# Designing a minibinder for a plasmid stabilization protein

A tyrosine on a strand near the target's N terminus offers a binder both an aromatic ring and a stretch of backbone to pair with. The target is a plasmid stabilization protein from Alphaproteobacteria, and a 68-residue minibinder meets it through its third helix and the loop that follows.

Target sequence: MPSVRYTRRARNDVDEIIEYIAHDNPSAAETFFHRLVGKFYDLAQSPLMGREHTEFGAEVRLLPFGNYIIFYRPETSGVIIVRVLHGARHLPAAFNSEG

Starting binder: SIAAILKILWRLFVAAKGDDEKYERPKKLVERLIKENKENKETRKQLKRLLIKGIIFHYFHQKGIFVD

Co-folded model of the target and the binder:
């Protein structure tokens, strides 16, 4: 079975996002959480679905999910979820300029 | 007070440590309290936020495999 593994930062990202949504709409937050987890398992089944963006790290791929971007790395039997960040936030120029 | 009740329910979610039977008890209590507080929007909102925190906490206890 393909697996989903997490960084601690990714877990914190999920908590922050869900708490943000839940402040105004708890039911929407619950729905979003289940959809997000479902997408993590979709990625584990098809790890090359996202686009490679090595400026964020070796083998890092990005997949849009609504207003968010899932940052992940493929691994032998699934994926590692590295971050989940709001797409409207300015991805740090430092990541793009890591020369 | 509602704050004390929320705190107790959160402790029950934490104590479940991924065990579905132990998790179901605080989950069902929160769901019942939500139904019983139809006329208090703020209390229902607080209870729903607790429910979601409990769901996420339970998920990561069961399915969370961390690399760091």
């Amino acid at each position: 079975m393909p697996s989903v593994r997490y960084t601690r930062r990714a877990r914190n990202d999920v908590d922050e996002i869900i708490e943000y949504i839940a402040h105004d709409n708890p039911s929407a937050a619950e729905t979003f959480f289940h959809r997000l987890v479902g997408k993590f398992y979709d990625l584990a089944q098809s790890p090359l679905m996202g686009r490679e963006h090595t400026e964020f790290g070796a083998e890092v791929r990005l997949l849009p999910f609504g207003n968010y971007i899932i940052f992940y790395r493929p691994e032998t039997s699934g994926v590692i979820i590295v971050r989940v960040l709001h797409g409207a936030r300015h991805l740090p120029a430092a990541f793009n300029s890591e020369g | 007070s509602i704050a004390a009740i929320l705190k107790i329910l959160w402790r029950l979610f934490v104590a479940a440590k991924g065990d579905d039977e132990k998790y179901e008890r605080p989950k069902k209590l929160v769901e019942r309290l939500i139904k019983e507080n139809k006329e208090n929007k703020e209390t229902r909102k607080q209870l729903k936020r607790l429910l979601i925190k409990g769901i996420i906490f339970h998920y990561f206890h069961q399915k969370g495999i961390f690399v760091d």

All structures and outcomes here are computed, and none has been tested by experiment. Mutations are always in the binder, while three-letter names such as Tyr6 denote target residues unless marked otherwise. Each mutant is built on and compared with the baseline, the best design so far, and only improvements are carried forward.

1. Is predicted binding lower or higher after lysine 45 to isoleucine, isoleucine 52 to threonine and isoleucine 56 to methionine? Along the helix, position 45 touches His23, Asp24 and Pro26, 52 touches Ala29 and Glu30, and 56 touches Ile18 and Phe33. Much lower. No reliable complex emerges, and the blame cannot be assigned to one mutation.

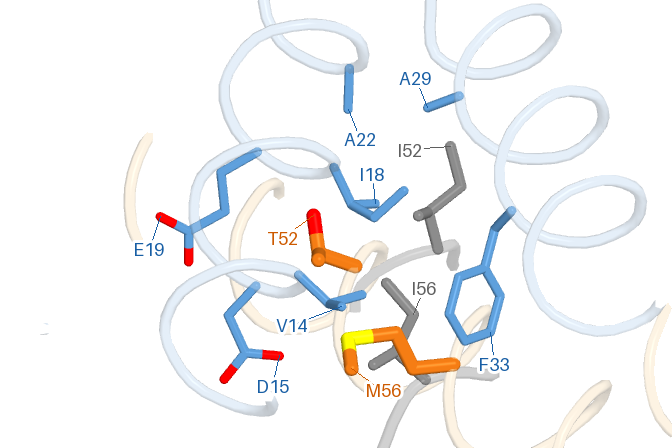
Isoleucine 52 to threonine and isoleucine 56 to methionine near Ile18, Ala29 and Phe33, with old side chains gray, new ones orange and target residues blue. Throughout, dashed lines are the polar contacts of just the one model drawn; the discussion ignores those that don't recur across predictions.

2. Which direction does modelled binding move with isoleucine 52 to phenylalanine, at the contact with Ala29 and Glu30? Sharply downward. The binder cannot be placed with confidence, probably because the ring needs more room than this spot offers.

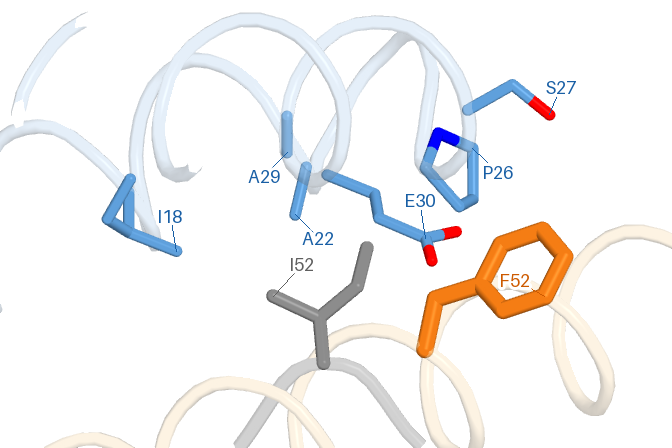
Isoleucine 52 to phenylalanine near Ile18, Ala29 and Glu30.

3. What is the expected affinity change for isoleucine 55 to lysine, where the helix rests against Glu30 and Phe33? A decrease. Lysine forms a salt bridge with Glu30 but leaves Phe33, and the loop loses contacts with Arg5 and Arg8. The charge pair apparently cannot repay the lost hydrophobic packing.

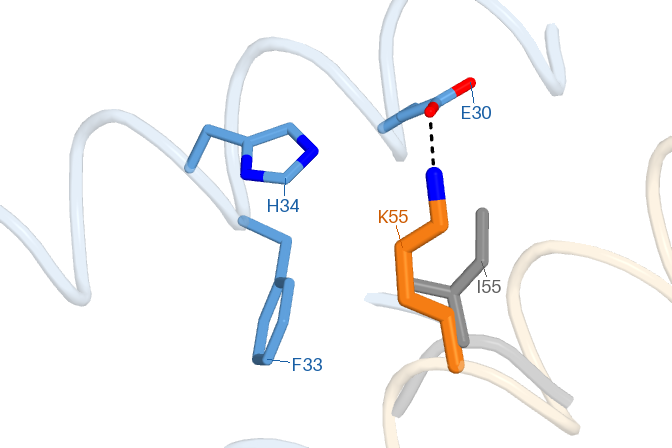
Isoleucine 55 to lysine near Glu30, Phe33 and His34.

4. True or false: leucine 50 to valine, phenylalanine 60 to tryptophan and isoleucine 65 to lysine together change predicted binding very little. In the helix, 50 has no lasting target contact and 60 lies against Tyr6, Arg11 and Val14; loop position 65 touches Arg5 and pairs with the Tyr6 backbone. False; binding improves, and this becomes the baseline. All those contacts survive, and tryptophan adds a hydrogen bond to Asp15, though binder Asp68 leaves Thr7. The indole NH is a plausible source of the gain, but no mutant isolates it.

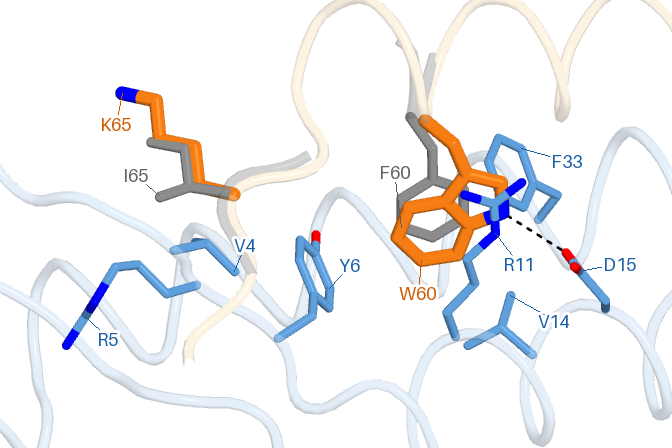
Phenylalanine 60 to tryptophan and isoleucine 65 to lysine near Arg5, Tyr6, Arg11 and Asp15.

5. What does isoleucine 52 to valine do to predicted binding, with the isoleucine now touching Ile18, Ala29 and Glu30? Nothing notable. Valine sits against Pro26 and Glu30, and its similar branched, nonpolar shape seems to serve equally well.

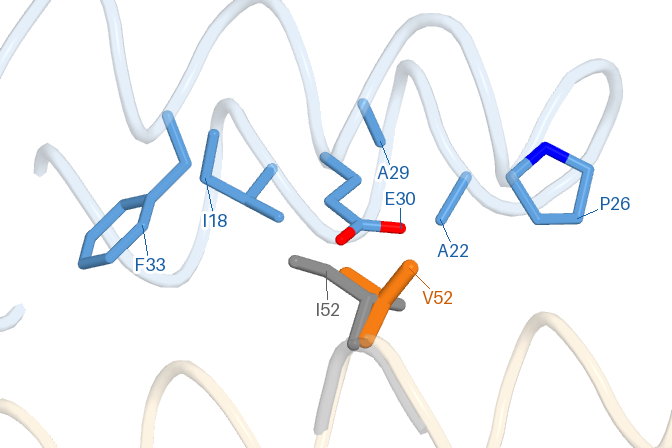
Isoleucine 52 to valine near Ile18, Pro26 and Glu30.

6. Is computed binding lower or higher after lysine 48 to glutamine, lysine 63 to leucine and phenylalanine 66 to aspartate? In the helix, 48 touches Pro26 and 63 grazes Val4, Tyr6 and Tyr41; loop position 66 covers Tyr6 and Arg11. Far lower. Leucine reaches Val37 and Tyr41, but glutamine and aspartate find no lasting partner and the binder shifts. Replacing a ring with a charge may contribute, although the effects are entangled.

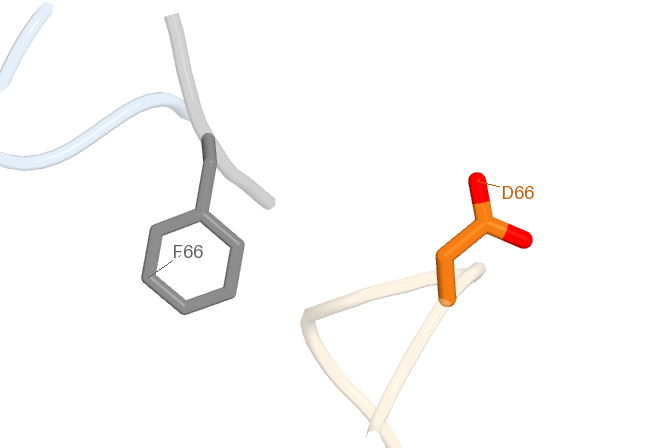
Phenylalanine 66 to aspartate, with the baseline overlaid on the mutant's pose.

7. Which way does predicted binding move with phenylalanine 66 to asparagine, at that same contact with Tyr6 and Arg11? Downward. Asparagine only brushes Tyr6, and binder Lys65 loses Arg5 and its backbone pairing, although binder Lys63 gains a hydrogen bond to Tyr41. A large hydrophobic side chain probably helps hold the loop in place.

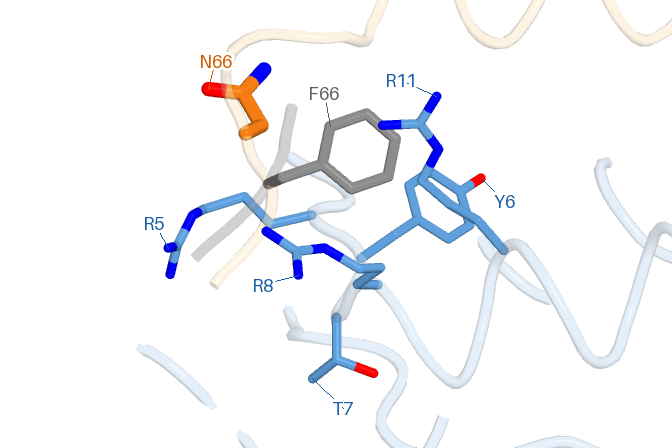
Phenylalanine 66 to asparagine near Arg5, Tyr6 and Arg11.

8. What affinity change is expected for isoleucine 55 to histidine, phenylalanine 66 to histidine and aspartate 68 to tyrosine? Position 55 touches Glu30 and Phe33, 66 touches Tyr6 and Arg11, and terminal 68 hydrogen-bonds to the Arg8 backbone. A decrease. Binder His55 keeps Phe33 and hydrogen-bonds to Glu30, while positions 66 and 68 pair with the Tyr6 backbone and 65 lets go. This rearranged loop may be a poorer fit.

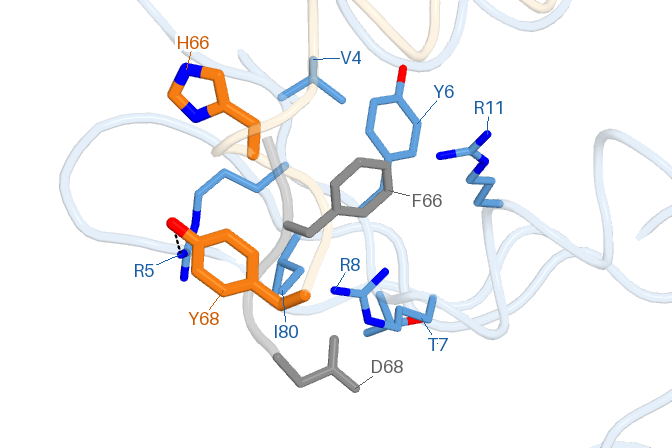
Aspartate 68 to tyrosine and phenylalanine 66 to histidine near Arg5, Tyr6 and Arg8.

9. True or false: isoleucine 52 to methionine, at the contact with Ile18, Ala29 and Glu30, hardly changes modelled binding. False; it deteriorates greatly. Methionine lies against Glu19 and Ala22 in a shifted complex, and binder Lys45 loses His23, Asp24 and Pro26. Being hydrophobic is apparently not enough when the side chain is this long.

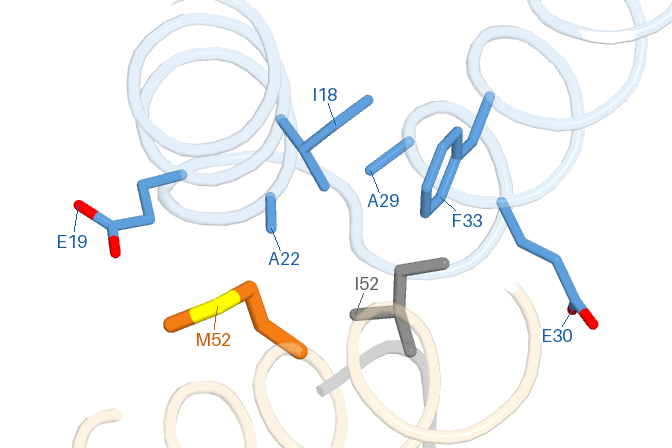
Isoleucine 52 to methionine near Ile18, Glu19 and Ala22.

10. What do lysine 48 to phenylalanine, arginine 49 to histidine and aspartate 68 to alanine do to predicted binding? Both helix positions touch Pro26, 49 also meets His23, and 68 bonds to the Arg8 backbone. They weaken it. Phenylalanine keeps Pro26, but histidine only skims Glu19, alanine has no steady partner, and binder Lys45 leaves Asp24 and Pro26. Losses at either end of the interface could be responsible.

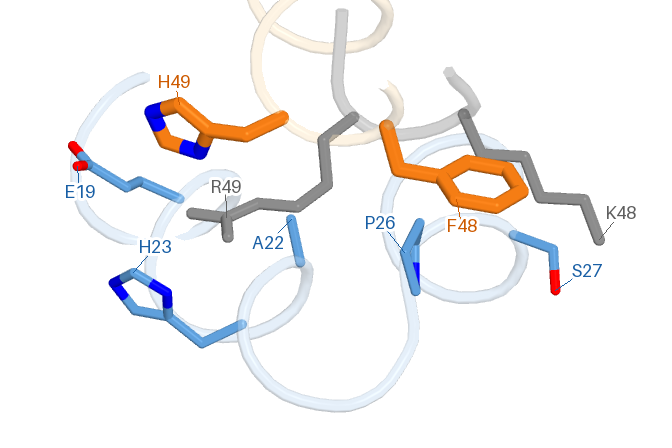
Arginine 49 to histidine and lysine 48 to phenylalanine near Glu19, His23 and Pro26.

11. Is predicted binding lower or higher after isoleucine 56 to valine, where the helix meets Ile18 and Phe33? Higher, and the mutation joins the baseline. Valine touches the same residues, so the contacts do not explain the gain; a smaller side chain may simply fit with less strain.

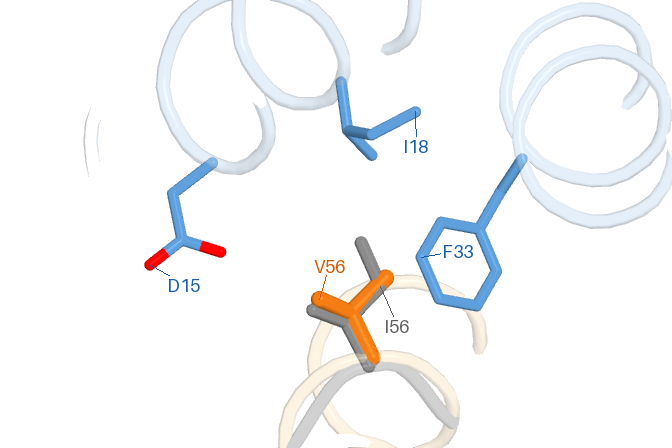
Isoleucine 56 to valine near Asp15, Ile18 and Phe33.

12. On this baseline, which direction does computed binding move with isoleucine 52 to valine, again starting from contacts with Ile18, Ala29 and Glu30? It stays essentially flat. Valine once more settles on Pro26 and Glu30, suggesting that either compact residue suits the position.

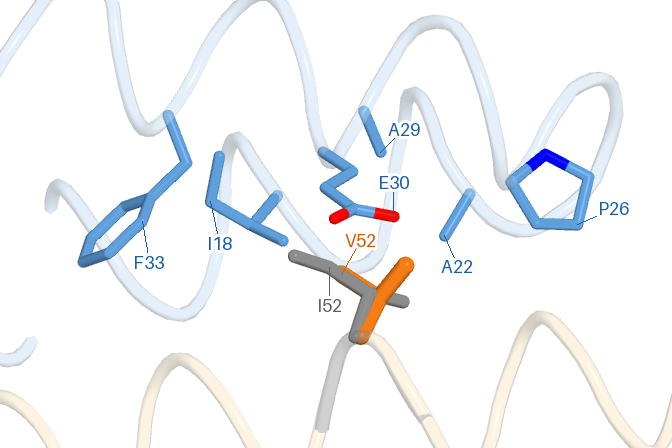
Isoleucine 52 to valine near Pro26, Ala29 and Glu30.

13. What is the expected affinity change for tyrosine 59 to leucine? This helix residue hydrogen-bonds to Tyr6 and nestles among Tyr6, Phe33 and Val37. A large decrease. The binder docks differently, with leucine against Glu30, Phe33 and His34. The ring and hydroxyl likely anchor the original arrangement, and leucine has neither.

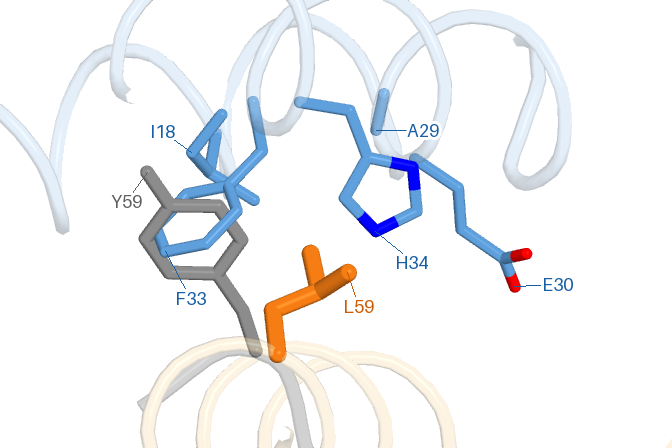
Tyrosine 59 to leucine near Glu30, Phe33 and His34, with the baseline overlaid on the mutant's pose.

14. True or false: lysine 45 to asparagine, isoleucine 52 to tyrosine and valine 67 to tryptophan change predicted binding very little. Position 45 touches His23, Asp24 and Pro26, and 52 touches Ile18, Ala29 and Glu30; loop position 67 meets Arg5, Thr7 and Ile80 and pairs with the Tyr6 backbone. False; it deteriorates severely. No trustworthy pose is found. Tyrosine may crowd position 52 as phenylalanine seems to, though the other mutations could contribute.

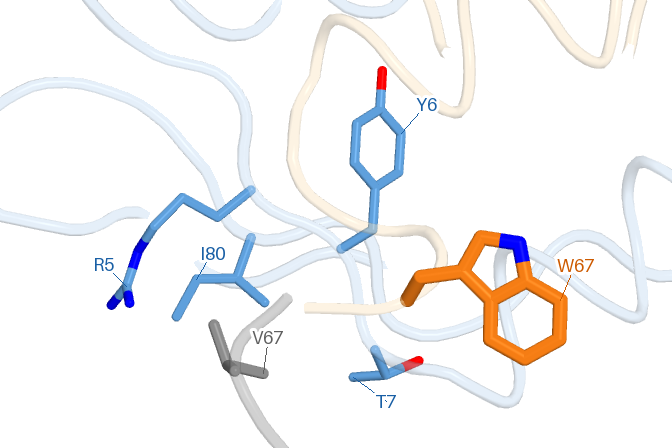
Valine 67 to tryptophan, overlaid on the baseline pose near Arg5, Thr7 and Ile80.

15. What does phenylalanine 66 to methionine do to modelled binding, with the ring now touching Tyr6, Arg8 and Arg11? Binding holds about steady. Methionine covers Tyr6, Thr7 and Arg11, which suggests that nonpolar bulk matters more here than aromaticity.

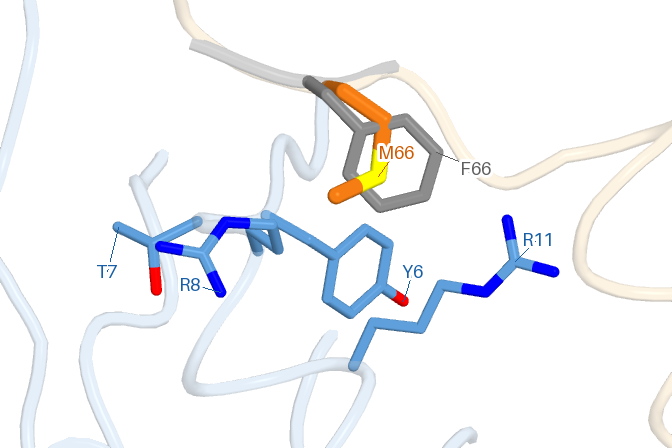
Phenylalanine 66 to methionine near Tyr6, Thr7, Arg8 and Arg11.

16. Is predicted binding lower or higher after phenylalanine 66 to histidine, at the same patch of Tyr6, Arg8 and Arg11? Much lower. Histidine makes only glancing contact with Arg5, and its ring is probably too polar to take phenylalanine's place.

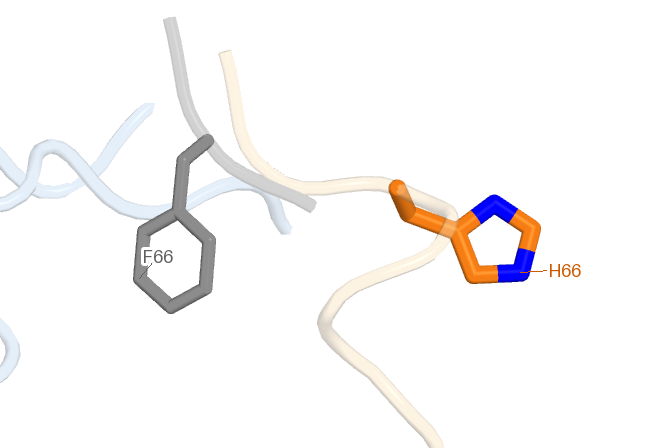
Phenylalanine 66 to histidine, with the baseline overlaid on the mutant's pose.

17. Which way does computed binding move with isoleucine 55 to phenylalanine, beside Glu30 and Phe33? Nowhere much. The ring lies against Phe33 and His34, while binder Ile52 loses Ile18. Unlike lysine, phenylalanine preserves nonpolar contact with Phe33, which may be what counts.

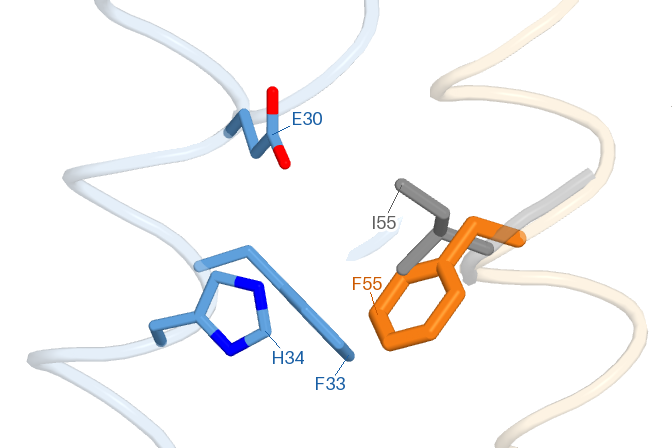
Isoleucine 55 to phenylalanine near Glu30, Phe33 and His34.

18. What affinity change is expected for lysine 45 to glycine, isoleucine 52 to lysine and tryptophan 60 to threonine? Position 45 touches His23, Asp24 and Pro26; 52 touches Ile18, Ala29 and Glu30; and 60 touches Tyr6, Arg11, Val14 and Asp15. A steep decrease. The binder's placement becomes uncertain. A helix-loosening glycine, a buried charge and the missing indole are all possible causes.

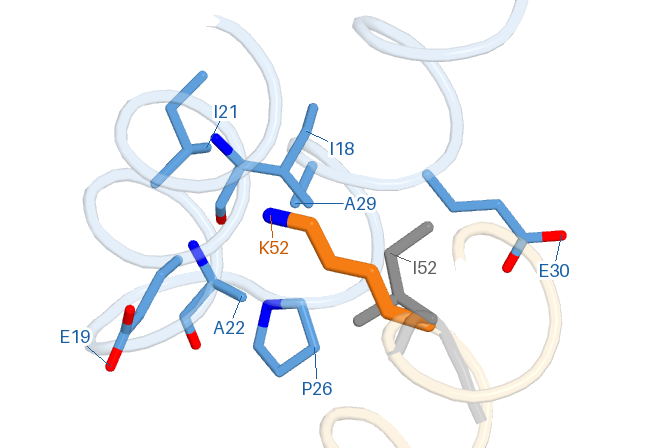
Isoleucine 52 to lysine, overlaid on the baseline pose near Ile18, Ala29 and Glu30.

19. True or false: valine 56 to leucine, tryptophan 60 to arginine and lysine 65 to phenylalanine leave predicted binding nearly unchanged. Position 56 touches Ile18 and Phe33; 60 touches Tyr6, Arg11, Val14 and Asp15; and 65 meets Arg5 and the Tyr6 backbone. False; it deteriorates sharply. There is no dependable complex to inspect, but arginine might repel Arg11, or leucine might fit poorly against Ile18 and Phe33.

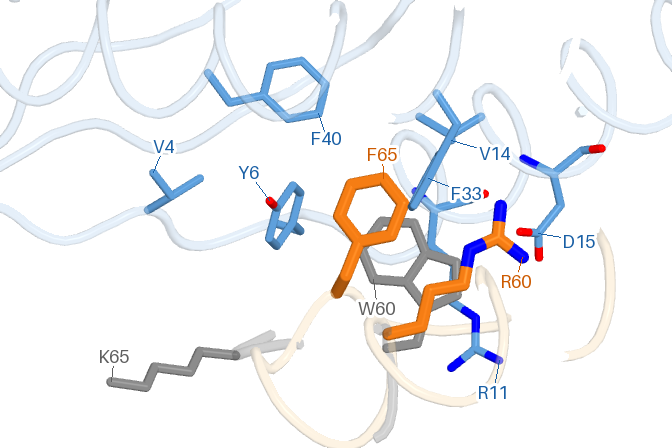
Lysine 65 to phenylalanine and tryptophan 60 to arginine, overlaid on the baseline pose near Tyr6, Arg11 and Asp15.

The best design is mutant 11, predicted to bind far better than the start and with a confidently modelled interface. It carries leucine 50 to valine, isoleucine 56 to valine, phenylalanine 60 to tryptophan and isoleucine 65 to lysine.

Final binder: SIAAILKILWRLFVAAKGDDEKYERPKKLVERLIKENKENKETRKQLKRVLIKGIVFHYWHQKGKFVD

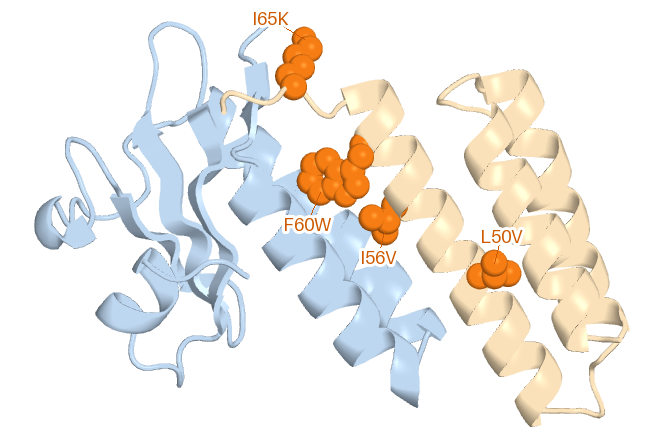
The final complex, with the target pale blue, the binder pale orange and side chains that differ from the start as orange spheres.

For this target, the predictions favor a helix with compact, branched hydrophobic residues facing Ile18, Ala29 and Phe33: isoleucine or valine at binder position 52, and valine at 56. Position 55 accepts isoleucine or phenylalanine against Phe33. Nearer Tyr6, they favor aromatic residues that also form hydrogen bonds, namely tyrosine at 59 and probably tryptophan at 60, which reaches Asp15.

In the favored arrangement, the binder's loop pairs with the Tyr6 backbone through positions 65 and 67, with phenylalanine or methionine between them. Binder Lys45, Lys48 and Arg49 cover the region around Pro26, and binder Asp68 meets Arg8, though none of these is tested alone. The predictions argue against long or aromatic side chains at 52, lysine at 55, leucine at 59 and polar residues at 66.